# A minibinder at the surface of an IPT/TIG domain

A protein surface built largely from strands poses an awkward chemical problem. Its nonpolar side chains often lie beside charged ones, so a binder must cover the former without stripping water from the latter and leaving them unpaired. The target here was an IPT/TIG domain-containing protein from an Actinomycetes bacterium, and the binder was a helical miniprotein of 73 residues.

Target sequence: MEITATREGYATLALLSPATARIHDNVLEPKVALDREKVRAGAKLTVTGAGLTPGDAYALRLWPDELASAVADEFGEIRVRVAIPAAAELGERRIKLVAPDGTVLTATVEVLPAER

Starting binder: SIVFKMLMASMPESVFEGDKKKGKKEFKKRAKAFFKKNAKGKYGKEVKKFAKNMDSKYMDILFDIMWKMNNPQ

The two are predicted to dock like this:
Amino acid sequence: MEITATREGYATLALLSPATARIHDNVLEPKVALDREKVRAGAKLTVTGAGLTPGDAYALRLWPDELASAVADEFGEIRVRVAIPAAAELGERRIKLVAPDGTVLTATVEVLPAER
Amino acid sequence: SIVFKMLMASMPESVFEGDKKKGKKEFKKRAKAFFKKNAKGKYGKEVKKFAKNMDSKYMDILFDIMWKMNNPQ
């Protein structure tokens, strides 16, 4: 059975595969998420992307730095663990996942002072 | 260059989002303050050398580079 689908046919094929729940959730809206709401400068957090274009390379950014680059897997997903730069600006910050076509997905995190 | 990296780090993200014209004005204000402060600091010679090239045209070029980094197309 061929499991190849366009984005428009995504939901139909997802009902026929073991990855149905994951694919079904991701087809509707591209998104980026973080494993925590707050992080200290210099500490790590996990960034997940879903509903992405499989095979595309995404840039993970926190101004003014690029933290990582990752390729979305066959399920349109990315999972990357990154360190917040020790010199990062404190307060409410936006972590951006940037598609090759320039589309930007954003997640908010509060950056706290580095551990003393 | 170390001076360019220091300059980027001195700028909050808000300078490079929203209204581009307003951001450019704020960039130039903050860049002047950066050069004044850091010309007396650890990398003062390098900062002064970098600042010599900071006429209006060069400032516009730098701003556009930083803007594009925050607003990829």

All structures were computed rather than measured, as was every verdict on whether a replacement strengthened, weakened or maintained binding. Each trial altered the baseline, meaning the best binder so far, and was compared with it. The starting design could not be placed reliably on the target.

## The loop after helix 1 and the binder's C-terminal end

Trial 1 combined E17R in the loop after helix 1 with N70R in helix 4, and the variant was predicted to bind worse. Both replacements made the binder more positive, but neither it nor the baseline had a dependable binding mode, so no contact could explain the result.

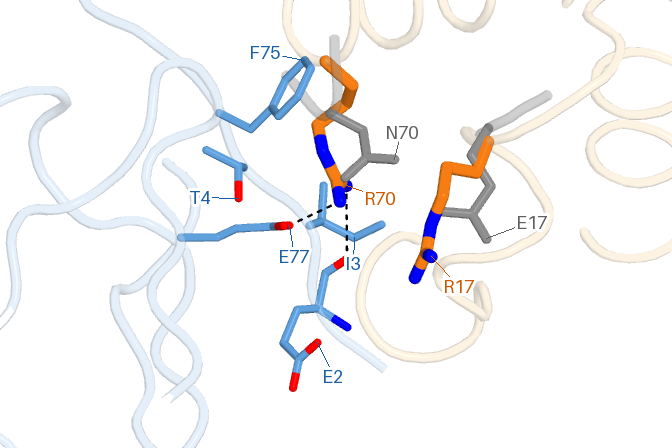
E17R and N70R near target E2, I3, T4, F75 and E77, with the old binder laid onto the new pose, old side chains in gray, new ones in orange and target residues in blue. In every panel, a dashed line is a polar contact in that particular model; the text counts only contacts that most of the models share.

Trial 2 paired E13R in the same loop with P72D in the tail, and predicted affinity was lower. One replacement reversed a charge, while the other exchanged a rigid ring for an acid. The placement remained uncertain, and their effects could not be separated.

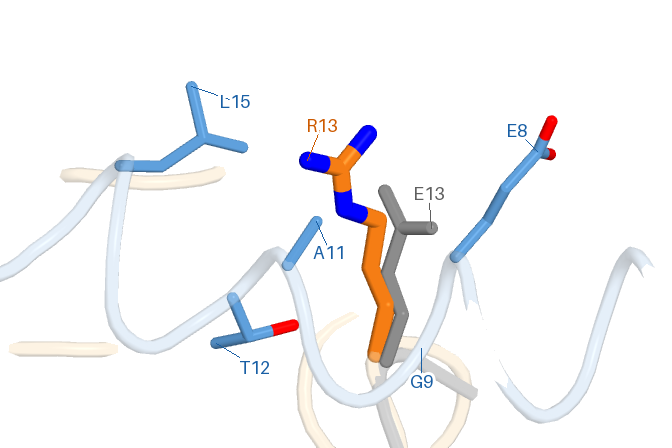
E13R with target E8, G9, A11, T12 and L15, the old binder superimposed on the new pose.

In trial 3, the loop replacements E13D and F16L were together predicted to be harmful. They kept an acid and a nonpolar side chain, shortening the first and removing the ring from the second. No trustworthy interface emerged to show why this mattered.

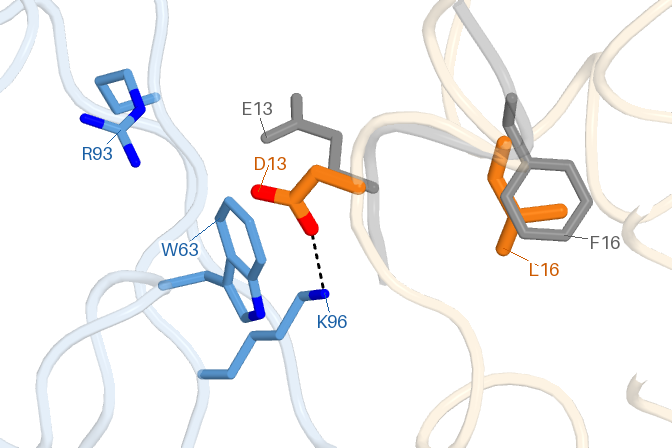
E13D and F16L with target W63, R93 and K96, the old binder laid onto the new pose.

Trial 4 made F16I alone and was predicted to bind worse. A branched aliphatic side chain apparently served less well than the aromatic one, although there were no reliable contacts to support that inference.

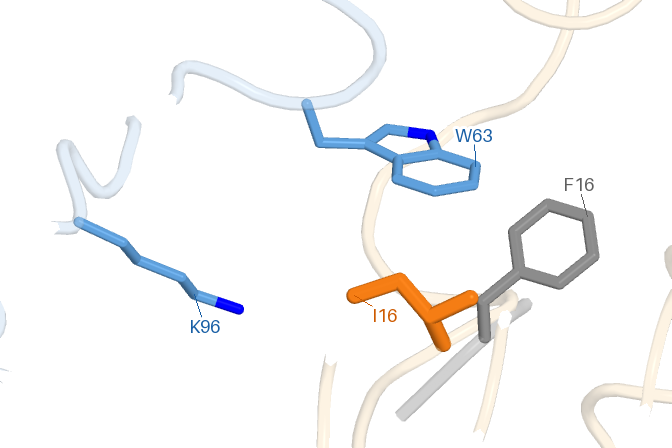
F16I with target W63 and K96.

Trial 5 introduced P12L in the loop and N70P in helix 4, lowering predicted affinity. Removing a proline can loosen a loop and adding one can disrupt a helix, but without a settled pose either explanation was conjecture. The starting design remained the baseline.

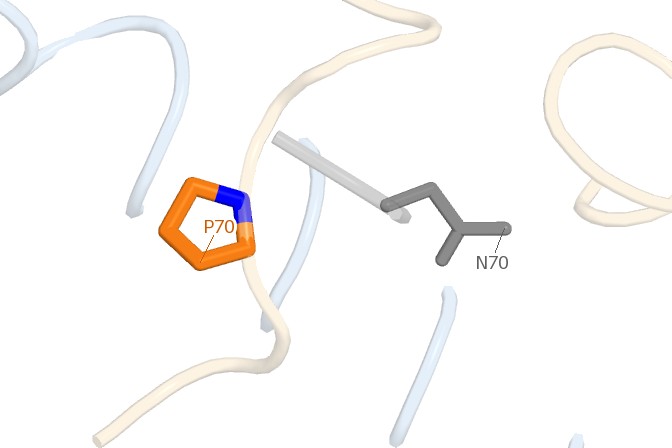
N70P, with the old binder laid onto the new pose and no target residue near enough to draw.

## Helix 1

Trial 6 made M8Q in helix 1, and the design was predicted to bind far better. The binder now took a well-defined position, with its Q8 resting against W63 and P64 in a target loop. Glutamine is about as long as methionine but ends in a polar amide, which may suit a position partly against the target and partly in water. With no reliable earlier contacts to compare, that remained an inference. M8Q was carried forward in the new baseline.

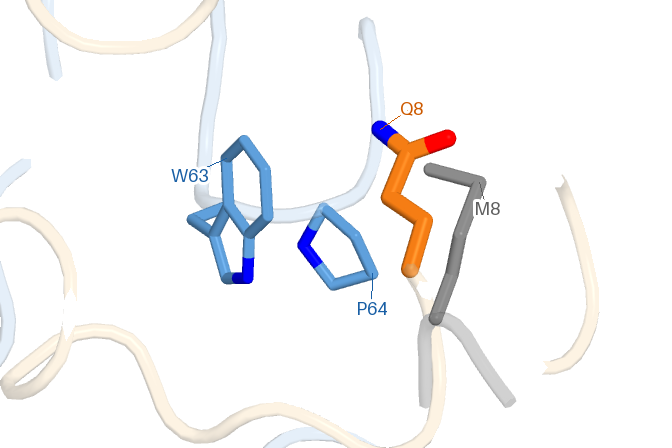
M8Q with target W63 and P64.

## Helix 4, the loop and the tail

Trial 7 placed K57S in helix 4 and was predicted to bind worse. Neither lysine nor serine kept contact with the target. Elsewhere, binder E13 gained a salt bridge to target K96 but lost its packing against target R93 and a backbone hydrogen bond to target E89. It also moved clear of E89's like charge, evidently without enough benefit to compensate. The effect of K57S appeared to be indirect.

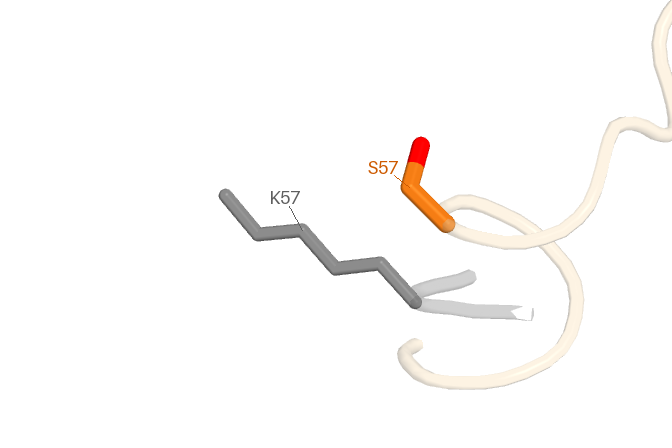
K57S, with no target residue near enough to draw.

With E13A and N70V in trial 8, predicted affinity was far lower. In the baseline, binder E13 lay against target W63, R93 and R94, formed salt bridges to both arginines and hydrogen-bonded to the backbone of R94. Binder N70 touched target W63 and hydrogen-bonded to target K96. Alanine and valine side chains can form neither salt bridges nor hydrogen bonds, which plausibly explained why the variant no longer docked convincingly. Neither replacement could be blamed individually.

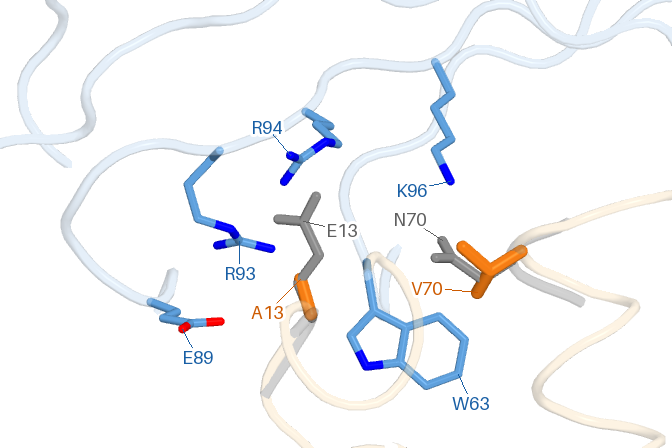
E13A and N70V with target W63, E89, R93, R94 and K96, the variant laid onto the earlier pose.

P72K, in the tail, was predicted in trial 9 to be very harmful. The proline had rested on target G102 and V104, whereas with lysine the binder's position became uncertain. A compact nonpolar ring probably suited this patch better than a long, charged chain, and it may also have steadied the tail.

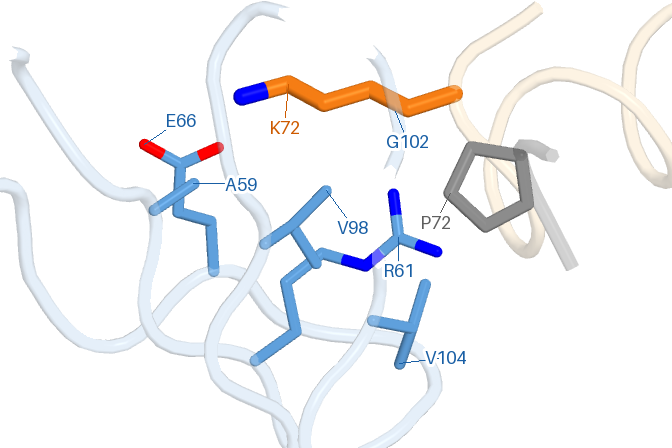
P72K with target A59, R61, E66, V98, G102 and V104.

## Around target W63 and P64

Trial 10 made A9N in helix 1, and predicted affinity fell. Both side chains only grazed target P64. Binder K5 gained a hydrogen bond to that proline's backbone, and binder E13 gained a salt bridge to target K96 while leaving the charge of target E89. However, E13 lost its packing on target R93 and its hydrogen bond to the target backbone at R94, losses that may have outweighed the gains.

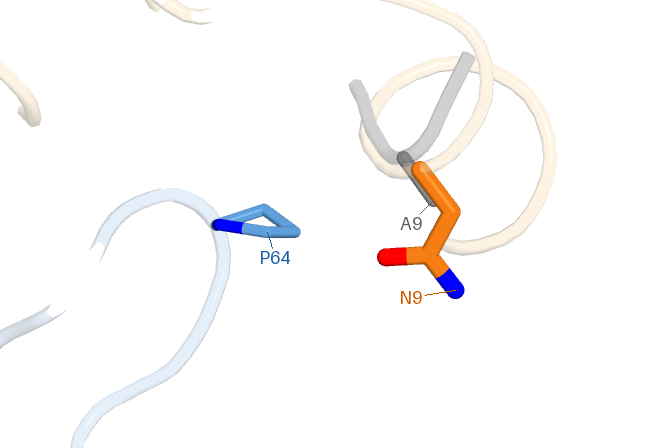
A9N with target P64.

Trial 11 introduced F16Y in the loop, and the variant was predicted to bind much worse. The phenylalanine had leaned against target W63, but the tyrosine variant had no dependable placement. Tyrosine adds only a hydroxyl group, suggesting that this spot lacked either the room or a hydrogen-bonding partner for it.

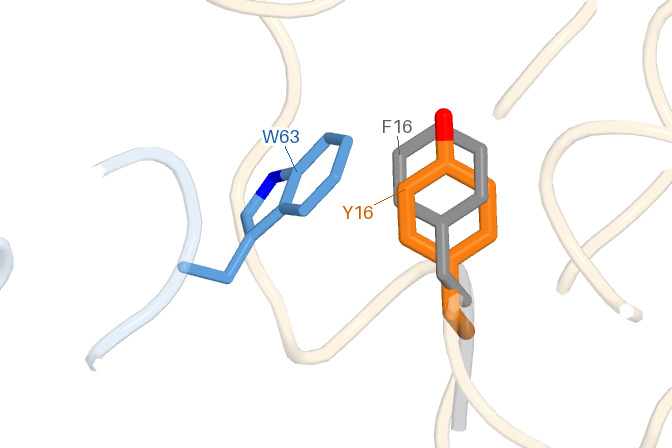
F16Y with target W63.

Trial 12 combined M66I and M69H in helix 4, sharply lowering predicted affinity. Binder M66 had packed against target W63, and binder M69 had made a backbone hydrogen bond to target R61. Afterwards, no clear binding mode remained. Flexible methionines may fit this surface better than branched isoleucine or polar histidine, although the trial did not show which replacement mattered.

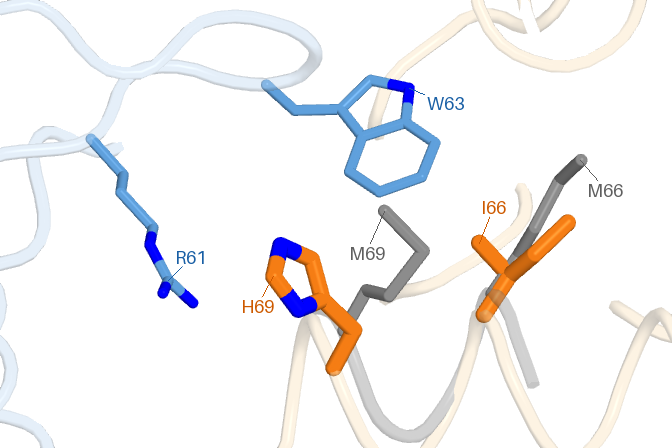
M66I and M69H with target R61 and W63, the variant laid onto the earlier pose.

## The binder's helices and the target's basic strand

Trial 13 paired F4Y in helix 1 with N53S in helix 3, and the design was predicted to bind better. Neither position held a lasting target contact before or after. Binder E13 no longer sat close to the negative charge of target E89, while binder M69 lost its backbone hydrogen bond to target R61. Relieving repulsion while preserving E13's other contacts may have helped, but neither replacement could take the credit alone. Both joined M8Q in the baseline.

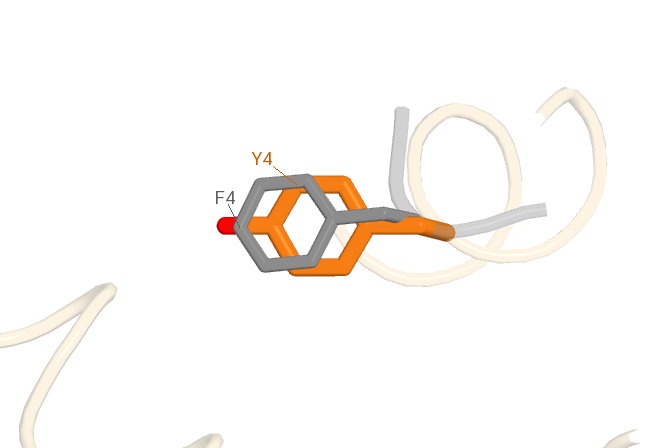
F4Y, with no target residue near enough to draw.

In trial 14, the loop replacement E17Q was predicted to be very harmful. The glutamate had formed salt bridges with target R94 and K96. Glutamine, similar in shape but neutral, still lay against R94 yet made neither bridge, which pointed to charge as the important property. Binder E13 picked up a bridge to K96 but lost its packing on target R93 and R94 and its hydrogen bond to the R94 backbone. The bond from binder M69 to target R61 returned without rescuing the design.

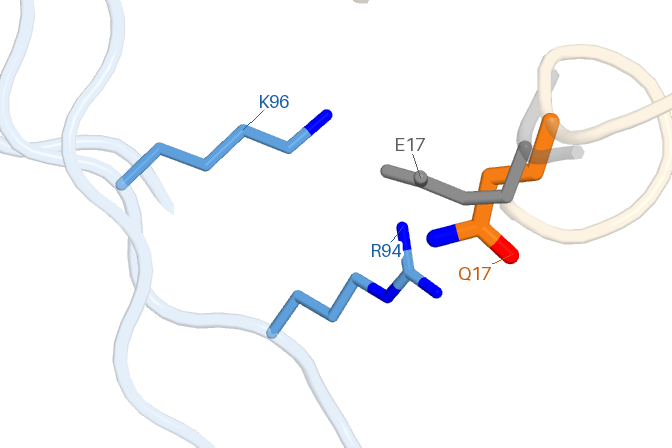
E17Q with target R94 and K96.

Trial 15 made A9N on the updated baseline, and predicted affinity was far lower. The position still only brushed target P64. Binder E13 shifted just as in trial 14, bridging to target K96 while loosening its fit against both arginines, and binder Q73 came to rest on target G102. The cost seemed to arise away from the replaced residue.

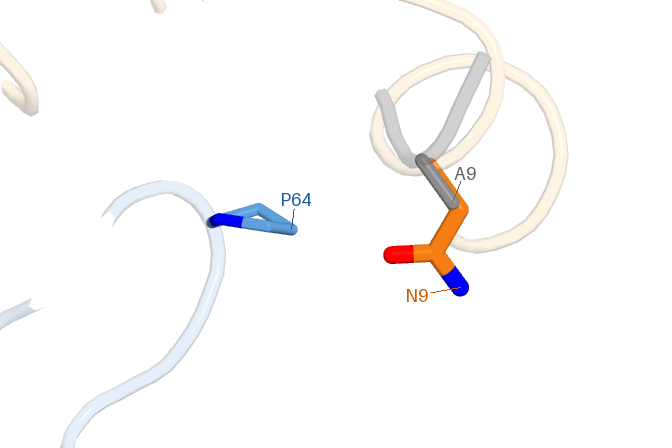
A9N beside target P64.

Trial 16 applied K57S to the same baseline and was predicted to bind much worse. The position again had no persistent target contact, yet binder E13 underwent the same rearrangement. Added contacts from binder M69 to target R61 and from binder Q73 to target G102 did not make up the difference. The contacts did not reveal how position 57 influenced the loop.

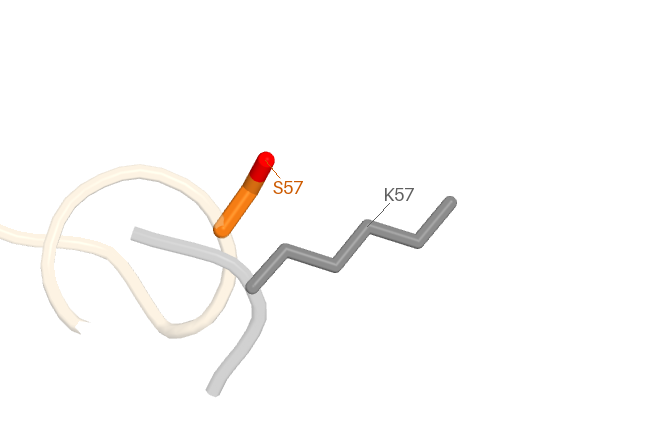
K57S, with no target residue within drawing range.

## The interface as a whole

The best design overall came from trial 13 and carried F4Y, M8Q and N53S. It was predicted to bind far better than the start, with a confidently modelled interface.

Final binder: SIVYKMLQASMPESVFEGDKKKGKKEFKKRAKAFFKKNAKGKYGKEVKKFAKSMDSKYMDILFDIMWKMNNPQ

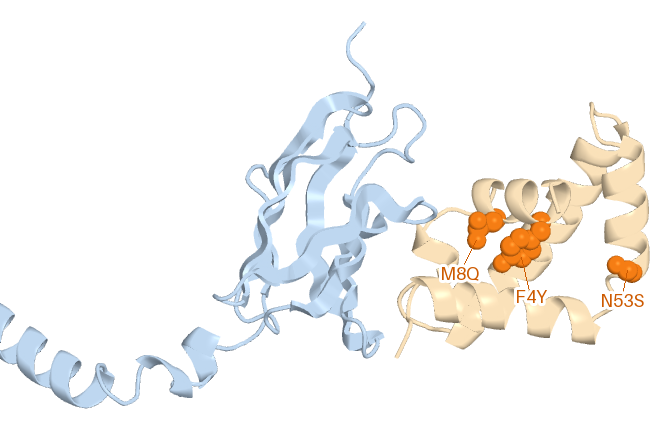
The whole final complex, with the target in pale blue, the binder in pale orange and the side chains that differ from the start as orange spheres.

The predictions favored a binder that surrounded target W63. Glutamine at binder position 8 covered W63 and P64, while binder F16, M66 and M69 supplied aromatic and flexible nonpolar surfaces and binder M11 added a backbone hydrogen bond. Beside this cluster, the target's basic strand was best met by glutamates, with binder E13 bridging target R93 and R94 and binder E17 bridging target R94 and K96. An amide at binder position 70 hydrogen-bonded to target K96, and proline at position 72 covered target V98, G102 and V104.

The predictions disfavored neutralizing binder E17, adding a hydroxyl to F16 or putting lysine at position 72, as well as the paired replacements E13A with N70V and M66I with M69H. They also favored keeping binder A9 and K57 and adopting Y4 with S53, despite little or no direct contact. Every variant in which binder E13 gained target K96 while losing its packing on target R93 had lower predicted affinity, so preserving that glutamate's close fit appeared more valuable than adding another salt bridge.